Researcher: Our target is a bacterial Ig-like domain-containing protein: MAEILSLDINPTSGKQGDMVTAVVKATPDTKSVYGRIPEYGYMLQFRKEGDVFKLSMQIPYGAPPGVYMVSVYAVDNEGNRGEEKRFNFQVL

The starting design is a 67-residue minibinder: DFDPDKYPFLEILKYKKKLAKKNKKDAEKLFEEAKKELIEIFKNTDLILADIIYEDGNYYFLFEIKN

Predicted structure:
């Protein structure tokens, strides 16, 4: 079953246009990792880079200042998904 | 009446999600129309709209990031 082993977000706050990098280590049976903001229906697929899944992006210029609840989860080849990891991201 | 140039990116997604929930008989058509609009909004960004999915009782716009 795909599970997140570690999640590293840097930074956890920033202004529009700032770069944010998320790095996920997951179990070997993991096909894909997704991050989403349920309030907005916004979802991103992490890129598999070697032994980790990585997402590097600018905070969108269209994202108003505020606190965003983000959830991240892993999915295996059969579509089974692991436990969500949740955190708040602050746009200044 | 919705002007994407005047509204924050995430509020546009929230509005399109809300609209799809209200019109579930026409949801596929609404999603195809939303897809076309979002592609135009984001064509000069590093985001690519890859899919629209329904998960956990909610609609999600799935994006991929260009290299």
């Amino acid at each position: 079953m795909a599970e997140i082993l570690s999640l590293d977000i840097n930074p956890t706050s920033g202004k529009q246009g700032d770069m944010v990098t998320a790095v996920v280590k997951a179990t070997p049976d993991t096909k894909s990792v997704y991050g989403r903001i349920p309030e907005y229906g916004y979802m991103l697929q992490f890129r598999k880079e070697g032994d980790v899944f990585k997402l590097s992006m600018q905070i969108p210029y269209g994202a108003p200042p505020g606190v965003y609840m983000v959830s991240v989860y892993a999915v295996d080849n059969e579509g089974n998904r692991g436990e969500e990891k949740r955190f708040n991201f602050q746009v200044l | 009446d919705f002007d994407p140039d005047k509204y924050p990116f995430l509020e546009i997604l929230k509005y399109k999600k809300k609209l799809a929930k209200k019109n579930k008989k026409d949801a596929e058509k609404l999603f195809e129309e939303a897809k076309k609009e979002l592609i135009e909004i984001f064509k000069n960004t590093d985001l690519i709209l890859a899919d629209i999915i329904y998960e956990d009782g909610n609609y999600y716009f799935l994006f991929e990031i260009k290299n």

How does it sit?

Modeller: Every structure and binding effect here is inferred by computation rather than observed. The binder's second strand pairs with the target's, F61 and F63 making backbone hydrogen bonds to target G41, M43 and Q45. Its first helix rests F9, L10 and L13 on target Y42, while binder E55 and D56 form salt bridges with target R36 and R81. We call the best design so far the template.

Researcher: If we make P8S/I53E, do we lose predicted affinity?

Modeller: Yes, it falls, and no reliable pose emerges. Binder P8 lay against target G62, and I53 against M43. Both replacements are polar and may suit those contacts less well.

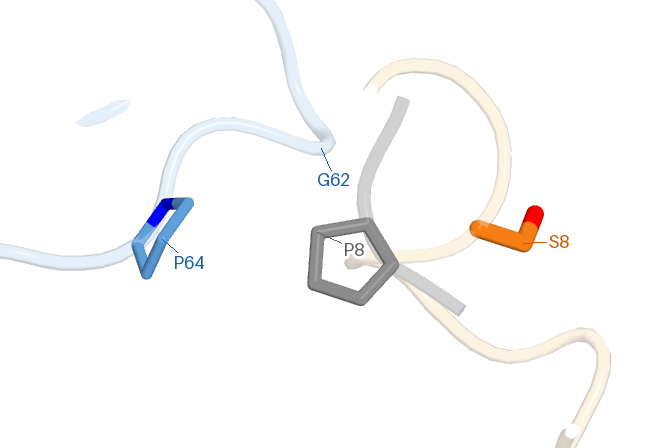
P8S near target G62 and P64, with the old side chain gray, the new orange and target residues blue. The close-ups each come from a single predicted structure, whose polar contacts are dashed; the description keeps to bonds found in a majority of the models.

Researcher: What does L10I/E11F/K17V/E55Y do to the modelled strength of the complex?

Modeller: It weakens it greatly, leaving the placement uncertain. Binder E55 loses the charge that paired with two target arginines, and K17 can no longer hydrogen-bond to the target backbone through its side chain. Either could contribute.

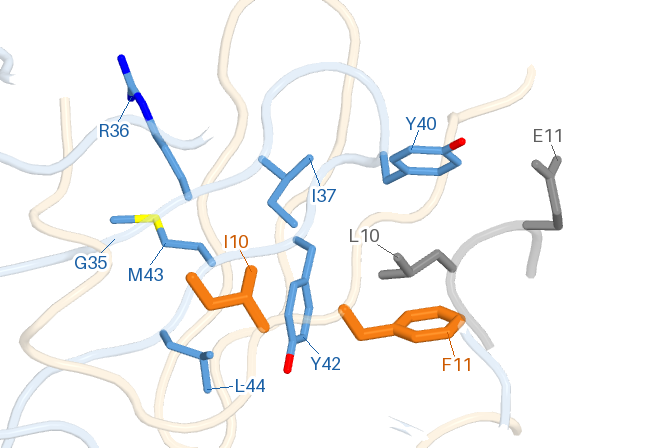
L10I/E11F overlaid on the template's pose, near target Y40 and Y42.

Researcher: Does D56V/F61P weaken or strengthen the predicted grip?

Modeller: It weakens it sharply, with no dependable pose. Proline lacks the backbone NH used in strand pairing, and valine cannot form salt bridges, so both are plausible causes.

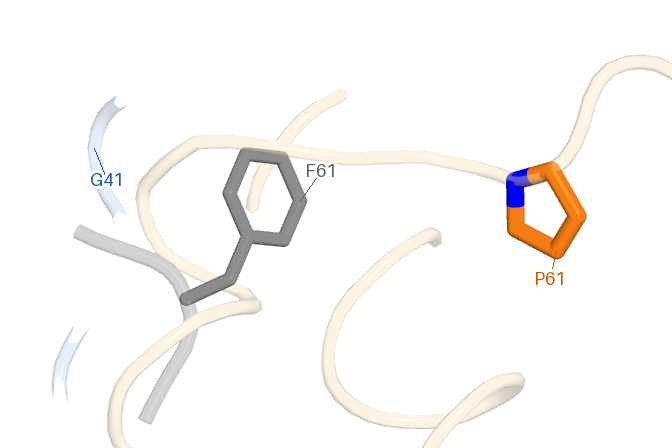
F61P overlaid on the template's pose, beside target G41.

Researcher: Does P8V/E55Q/F63Y/E64Y cost us affinity?

Modeller: Yes, a great deal is predicted to go, and the binder finds no settled position. Glutamine removes a charge facing target R36 and R81, though four simultaneous mutations obscure the cause.

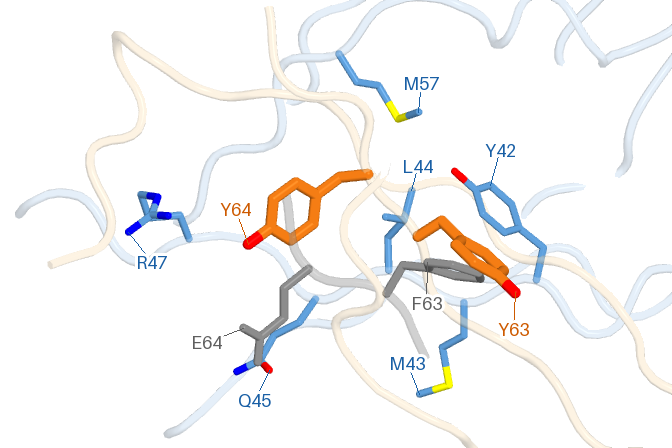
F63Y/E64Y overlaid on the template's pose, near target Y42, L44 and Q45.

Researcher: What does E55A/L62R do to the complex?

Modeller: It is predicted to weaken it. Binder A55 only grazes target R36, giving up both salt bridges and a hydrogen bond to Y73. Binder R62 keeps the leucine's contacts with target Y34 and M43, but loses L44 and Q45.

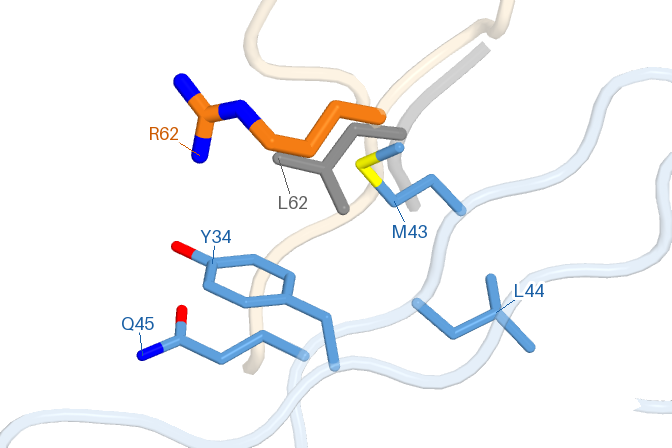
L62R beside target Y34, M43, L44 and Q45.

Researcher: Does P8A/I12V/K16L/D26G loosen or tighten the grip?

Modeller: It tightens the modelled grip, and this candidate becomes the template. Binder A8 meets target P64, where the proline met G62. The other three positions have no lasting target contact, yet binder K14 gains packing against target E39, and K17 against Y40 and G41. The helix may settle differently, but no single mutation can take the credit.

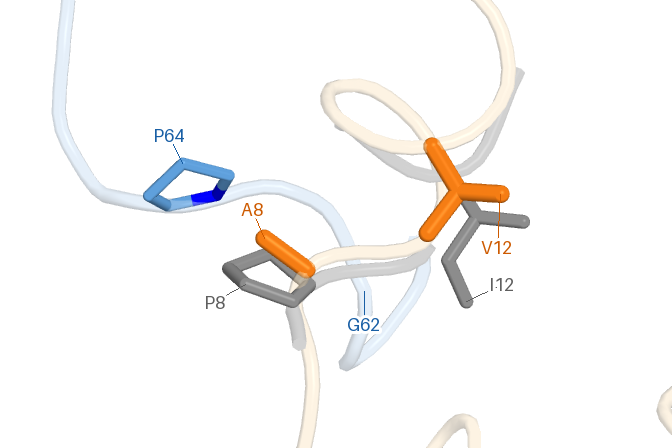
P8A/I12V with target G62 and P64.

Researcher: If we add P4H/D56W to that template, do we lose affinity?

Modeller: Yes, predicted affinity plunges, and the pose is unresolved. Binder P4 hardly reached the target, so I suspect the bulky, neutral tryptophan replacing an acid between target R36 and R81.

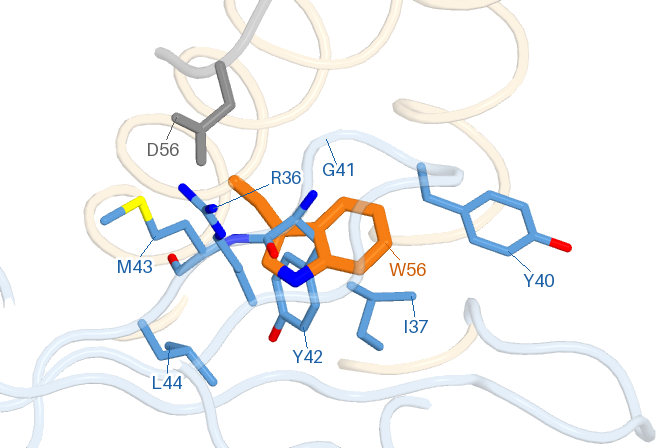
D56W overlaid on the template's pose, near target R36.

Researcher: How does L47K/D56T affect the strength of the complex?

Modeller: The computed complex is much weaker, with no trustworthy pose. Threonine gives up the salt bridges of binder D56, while lysine puts a charge where binder L47 skimmed target Y42 and L44.

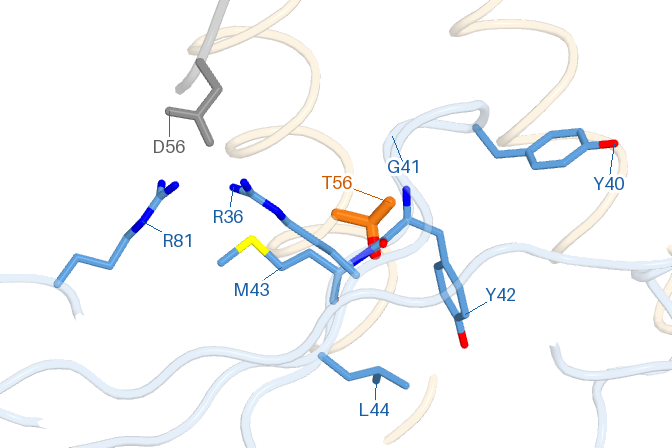
D56T overlaid on the template's pose, near target R36 and R81.

Researcher: Would F9Q/F63Y weaken or strengthen the grip?

Modeller: It is expected to weaken it substantially. Binder F9 lay against target Y42, P60 and G62, with a backbone hydrogen bond to G62; glutamine merely brushes Y40, G41 and Y42. Binder Y63 preserves its packing and strand pairing, making the lost ring at position 9 the likelier cause.

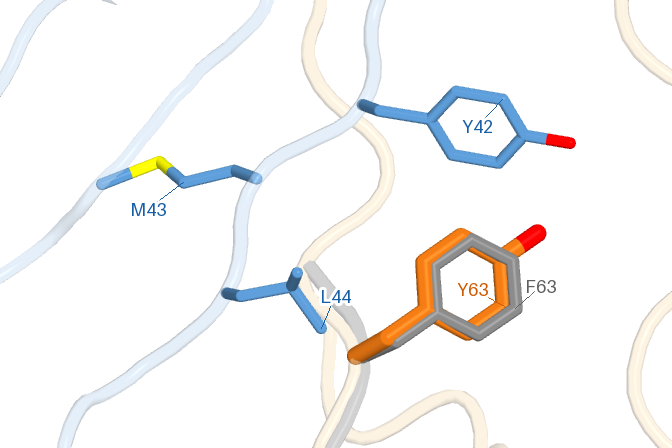
F63Y beside target Y42, M43 and L44.

Researcher: Do we lose affinity with E11G/L62G?

Modeller: Yes, heavily in the prediction, and no clear pose remains. Binder E11 hydrogen-bonded to target Y40, and L62 covered Y34, M43 and L44. Glycine does neither, and its flexibility can destabilize helices and strands.

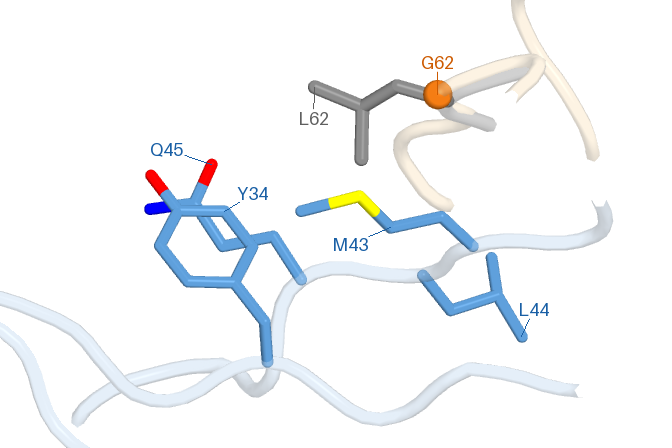
L62G beside target Y34, M43 and L44.

Researcher: What does A8L/L13S/K17R/L62V do to the complex?

Modeller: It greatly weakens the predicted binding. Binder L8 loses target P64, V62 keeps only M43, and K14 loses its salt bridge to E39. Binder S13 and R17 make hydrogen bonds to the target backbone, apparently too little compensation.

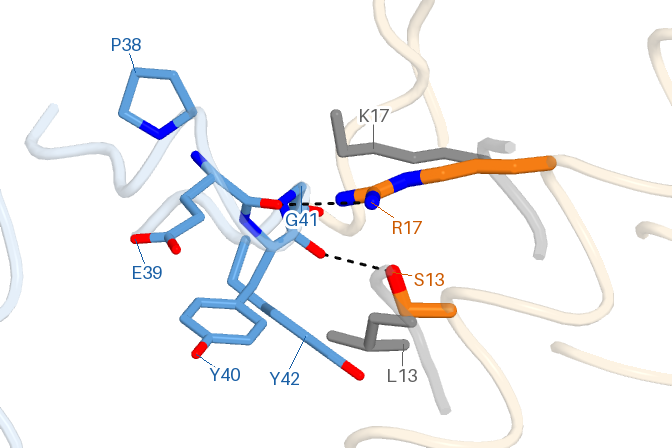
L13S/K17R near target E39, Y40 and Y42.

Researcher: Does E11Q/L13F loosen or tighten the hold?

Modeller: It loosens the modelled hold considerably. Binder Q11 loses the hydrogen bond to target Y40. Binder F13 reaches Y40 and G41 as well as Y42, but binder F9 loses target P60 and L10 loses Y68, suggesting a shifted helix.

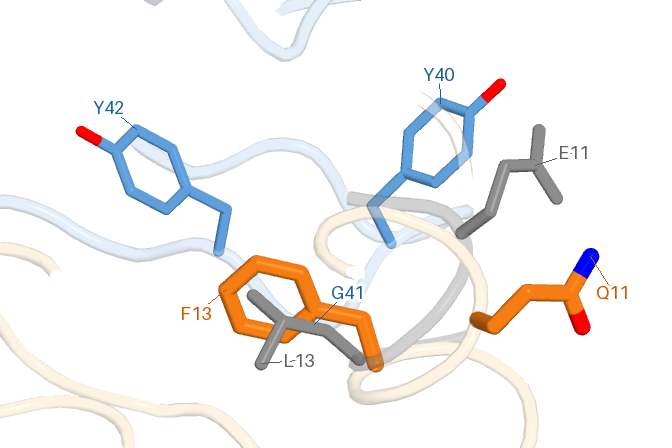
E11Q/L13F near target Y40, G41 and Y42.

Researcher: If we make E11S/K14L/D56E/F63Q, does affinity drop?

Modeller: Yes, predicted affinity drops steeply, without a reliable pose. Binder position 14 loses the charge that paired with target E39, and position 63 loses the ring against Y42. D56E keeps its charge, but cannot be judged separately.

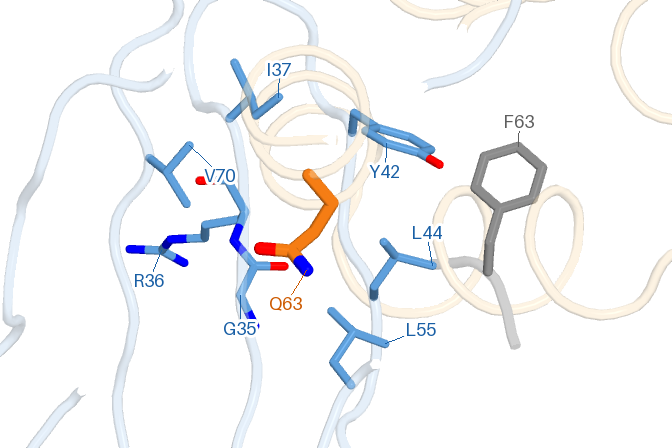
F63Q overlaid on the template's pose, near target Y42, L44 and L55.

Researcher: What does E55I/D56S do to the strength of the complex?

Modeller: It lowers the computed strength. Binder I55 picks up target M43 and S56 makes no lasting contact, so the salt bridges from both acids disappear. With only these two changed, the acidic pair looks valuable, even though D56 sits near the like charge of target E84.

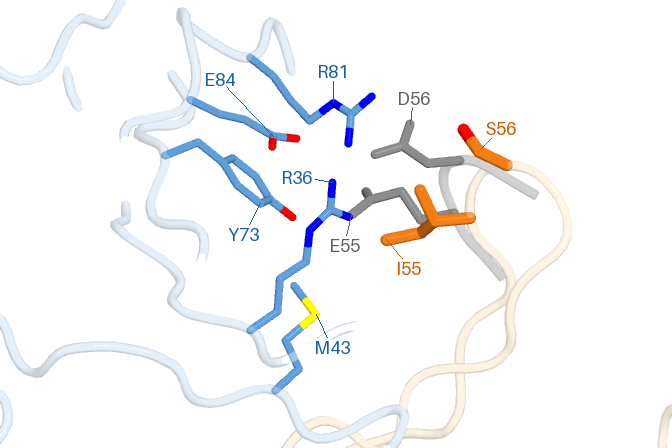
E55I/D56S with target R36, M43, Y73, R81 and E84.

Researcher: Does E11Q/L62Q weaken or strengthen the grip?

Modeller: It weakens the predicted grip. Binder Q11 only grazes target Y40 and P64, without the hydrogen bond. Binder Q62 retains target Y34 and M43 but loses L44, perhaps fitting this nonpolar patch less well than leucine.

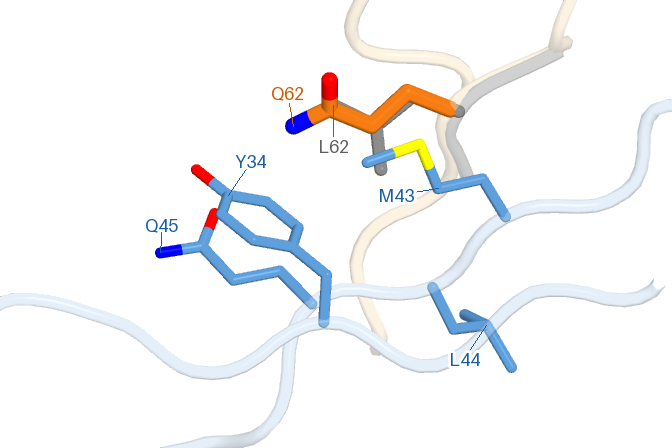
L62Q beside target Y34, M43 and L44.

Researcher: Would A8L/E11S/N58G/F61Y cost affinity?

Modeller: Yes, a large loss is expected. Binder positions 8, 11 and 58 lose their contacts with target P64, Y40 and the P38 backbone, respectively. Binder Y61 keeps its backbone hydrogen bonds, so the other mutations seem likelier causes.

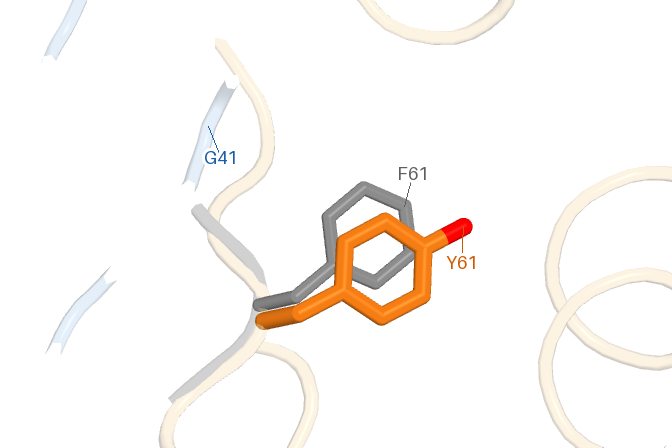
F61Y beside target G41.

Researcher: What does L13V/N58D do to the complex?

Modeller: It weakens the modelled complex severely. The shorter binder V13 leaves target Y42, as does neighbouring L10. Binder D58 loses the hydrogen bond to the target P38 backbone, plausibly because aspartate lacks asparagine's donor group.

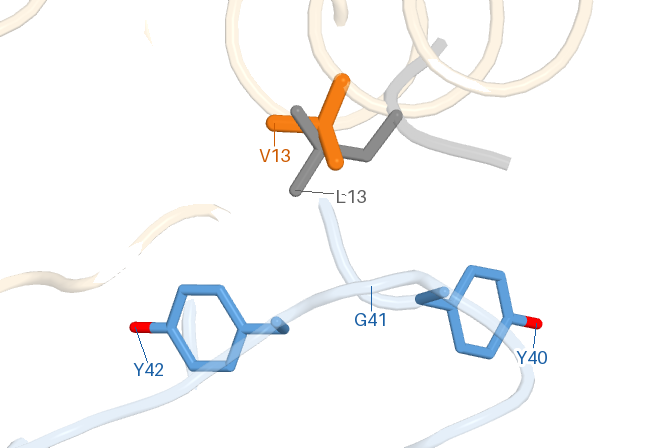
L13V near target Y40, G41 and Y42.

Researcher: Does L13F/K17V weaken or strengthen the grip?

Modeller: It strengthens the predicted grip, and this candidate becomes the template. Binder F13 lies against target Y42, as leucine did, while V17 only skims the Y40 and G41 that lysine packed against. The contacts alone don't explain the gain. Perhaps the smaller valine makes room for the ring one helical turn away. Both mutations appeared in poorer candidates, so context seems to matter.

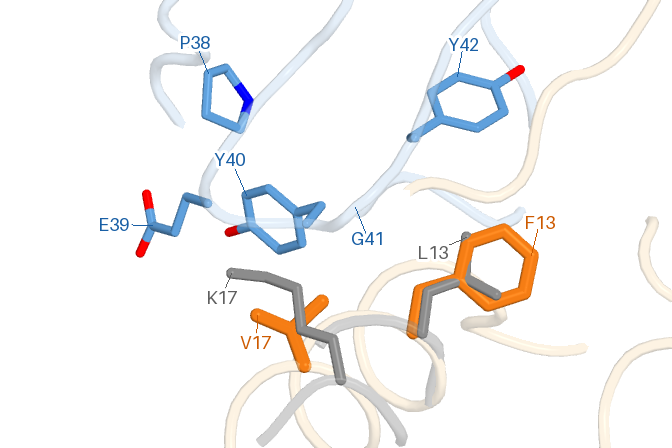
L13F/K17V near target E39, Y40, G41 and Y42.

Researcher: Which design is best overall?

Modeller: That one, carrying P8A/I12V/L13F/K16L/K17V/D26G. It is predicted to bind far better than the start, with a confidently modelled interface: DFDPDKYAFLEVFKYLVKLAKKNKKGAEKLFEEAKKELIEIFKNTDLILADIIYEDGNYYFLFEIKN

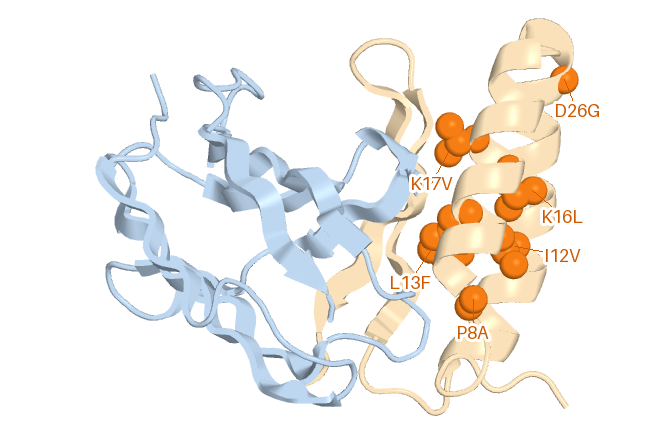
The final complex, with the target pale blue, the binder pale orange and side chains that differ from the start as orange spheres.

Researcher: What does this target want from a binder?

Modeller: The predictions favor a strand whose positions 61 and 63 pair with the backbone of target G41, M43 and Q45. Along it, they favor binder N58 bonding to target P38, Y60 and I53 against M43, L62 covering Y34, M43 and L44, and I65 against L55 and M57.

Around target Y42, they favor large hydrophobic side chains at binder positions 9, 10, 13 and 63, with F13 accompanied by V17. Binder E55 and D56 should stay acidic to meet target R36 and R81, and K14 basic to meet E39. The better designs also have a small residue at 8 and keep E11.

They argue against neutralizing the acidic pair, putting proline in the pairing strand, or making the hydrophobic anchors smaller or polar. Because every candidate combines mutations, each single-position preference remains an inference.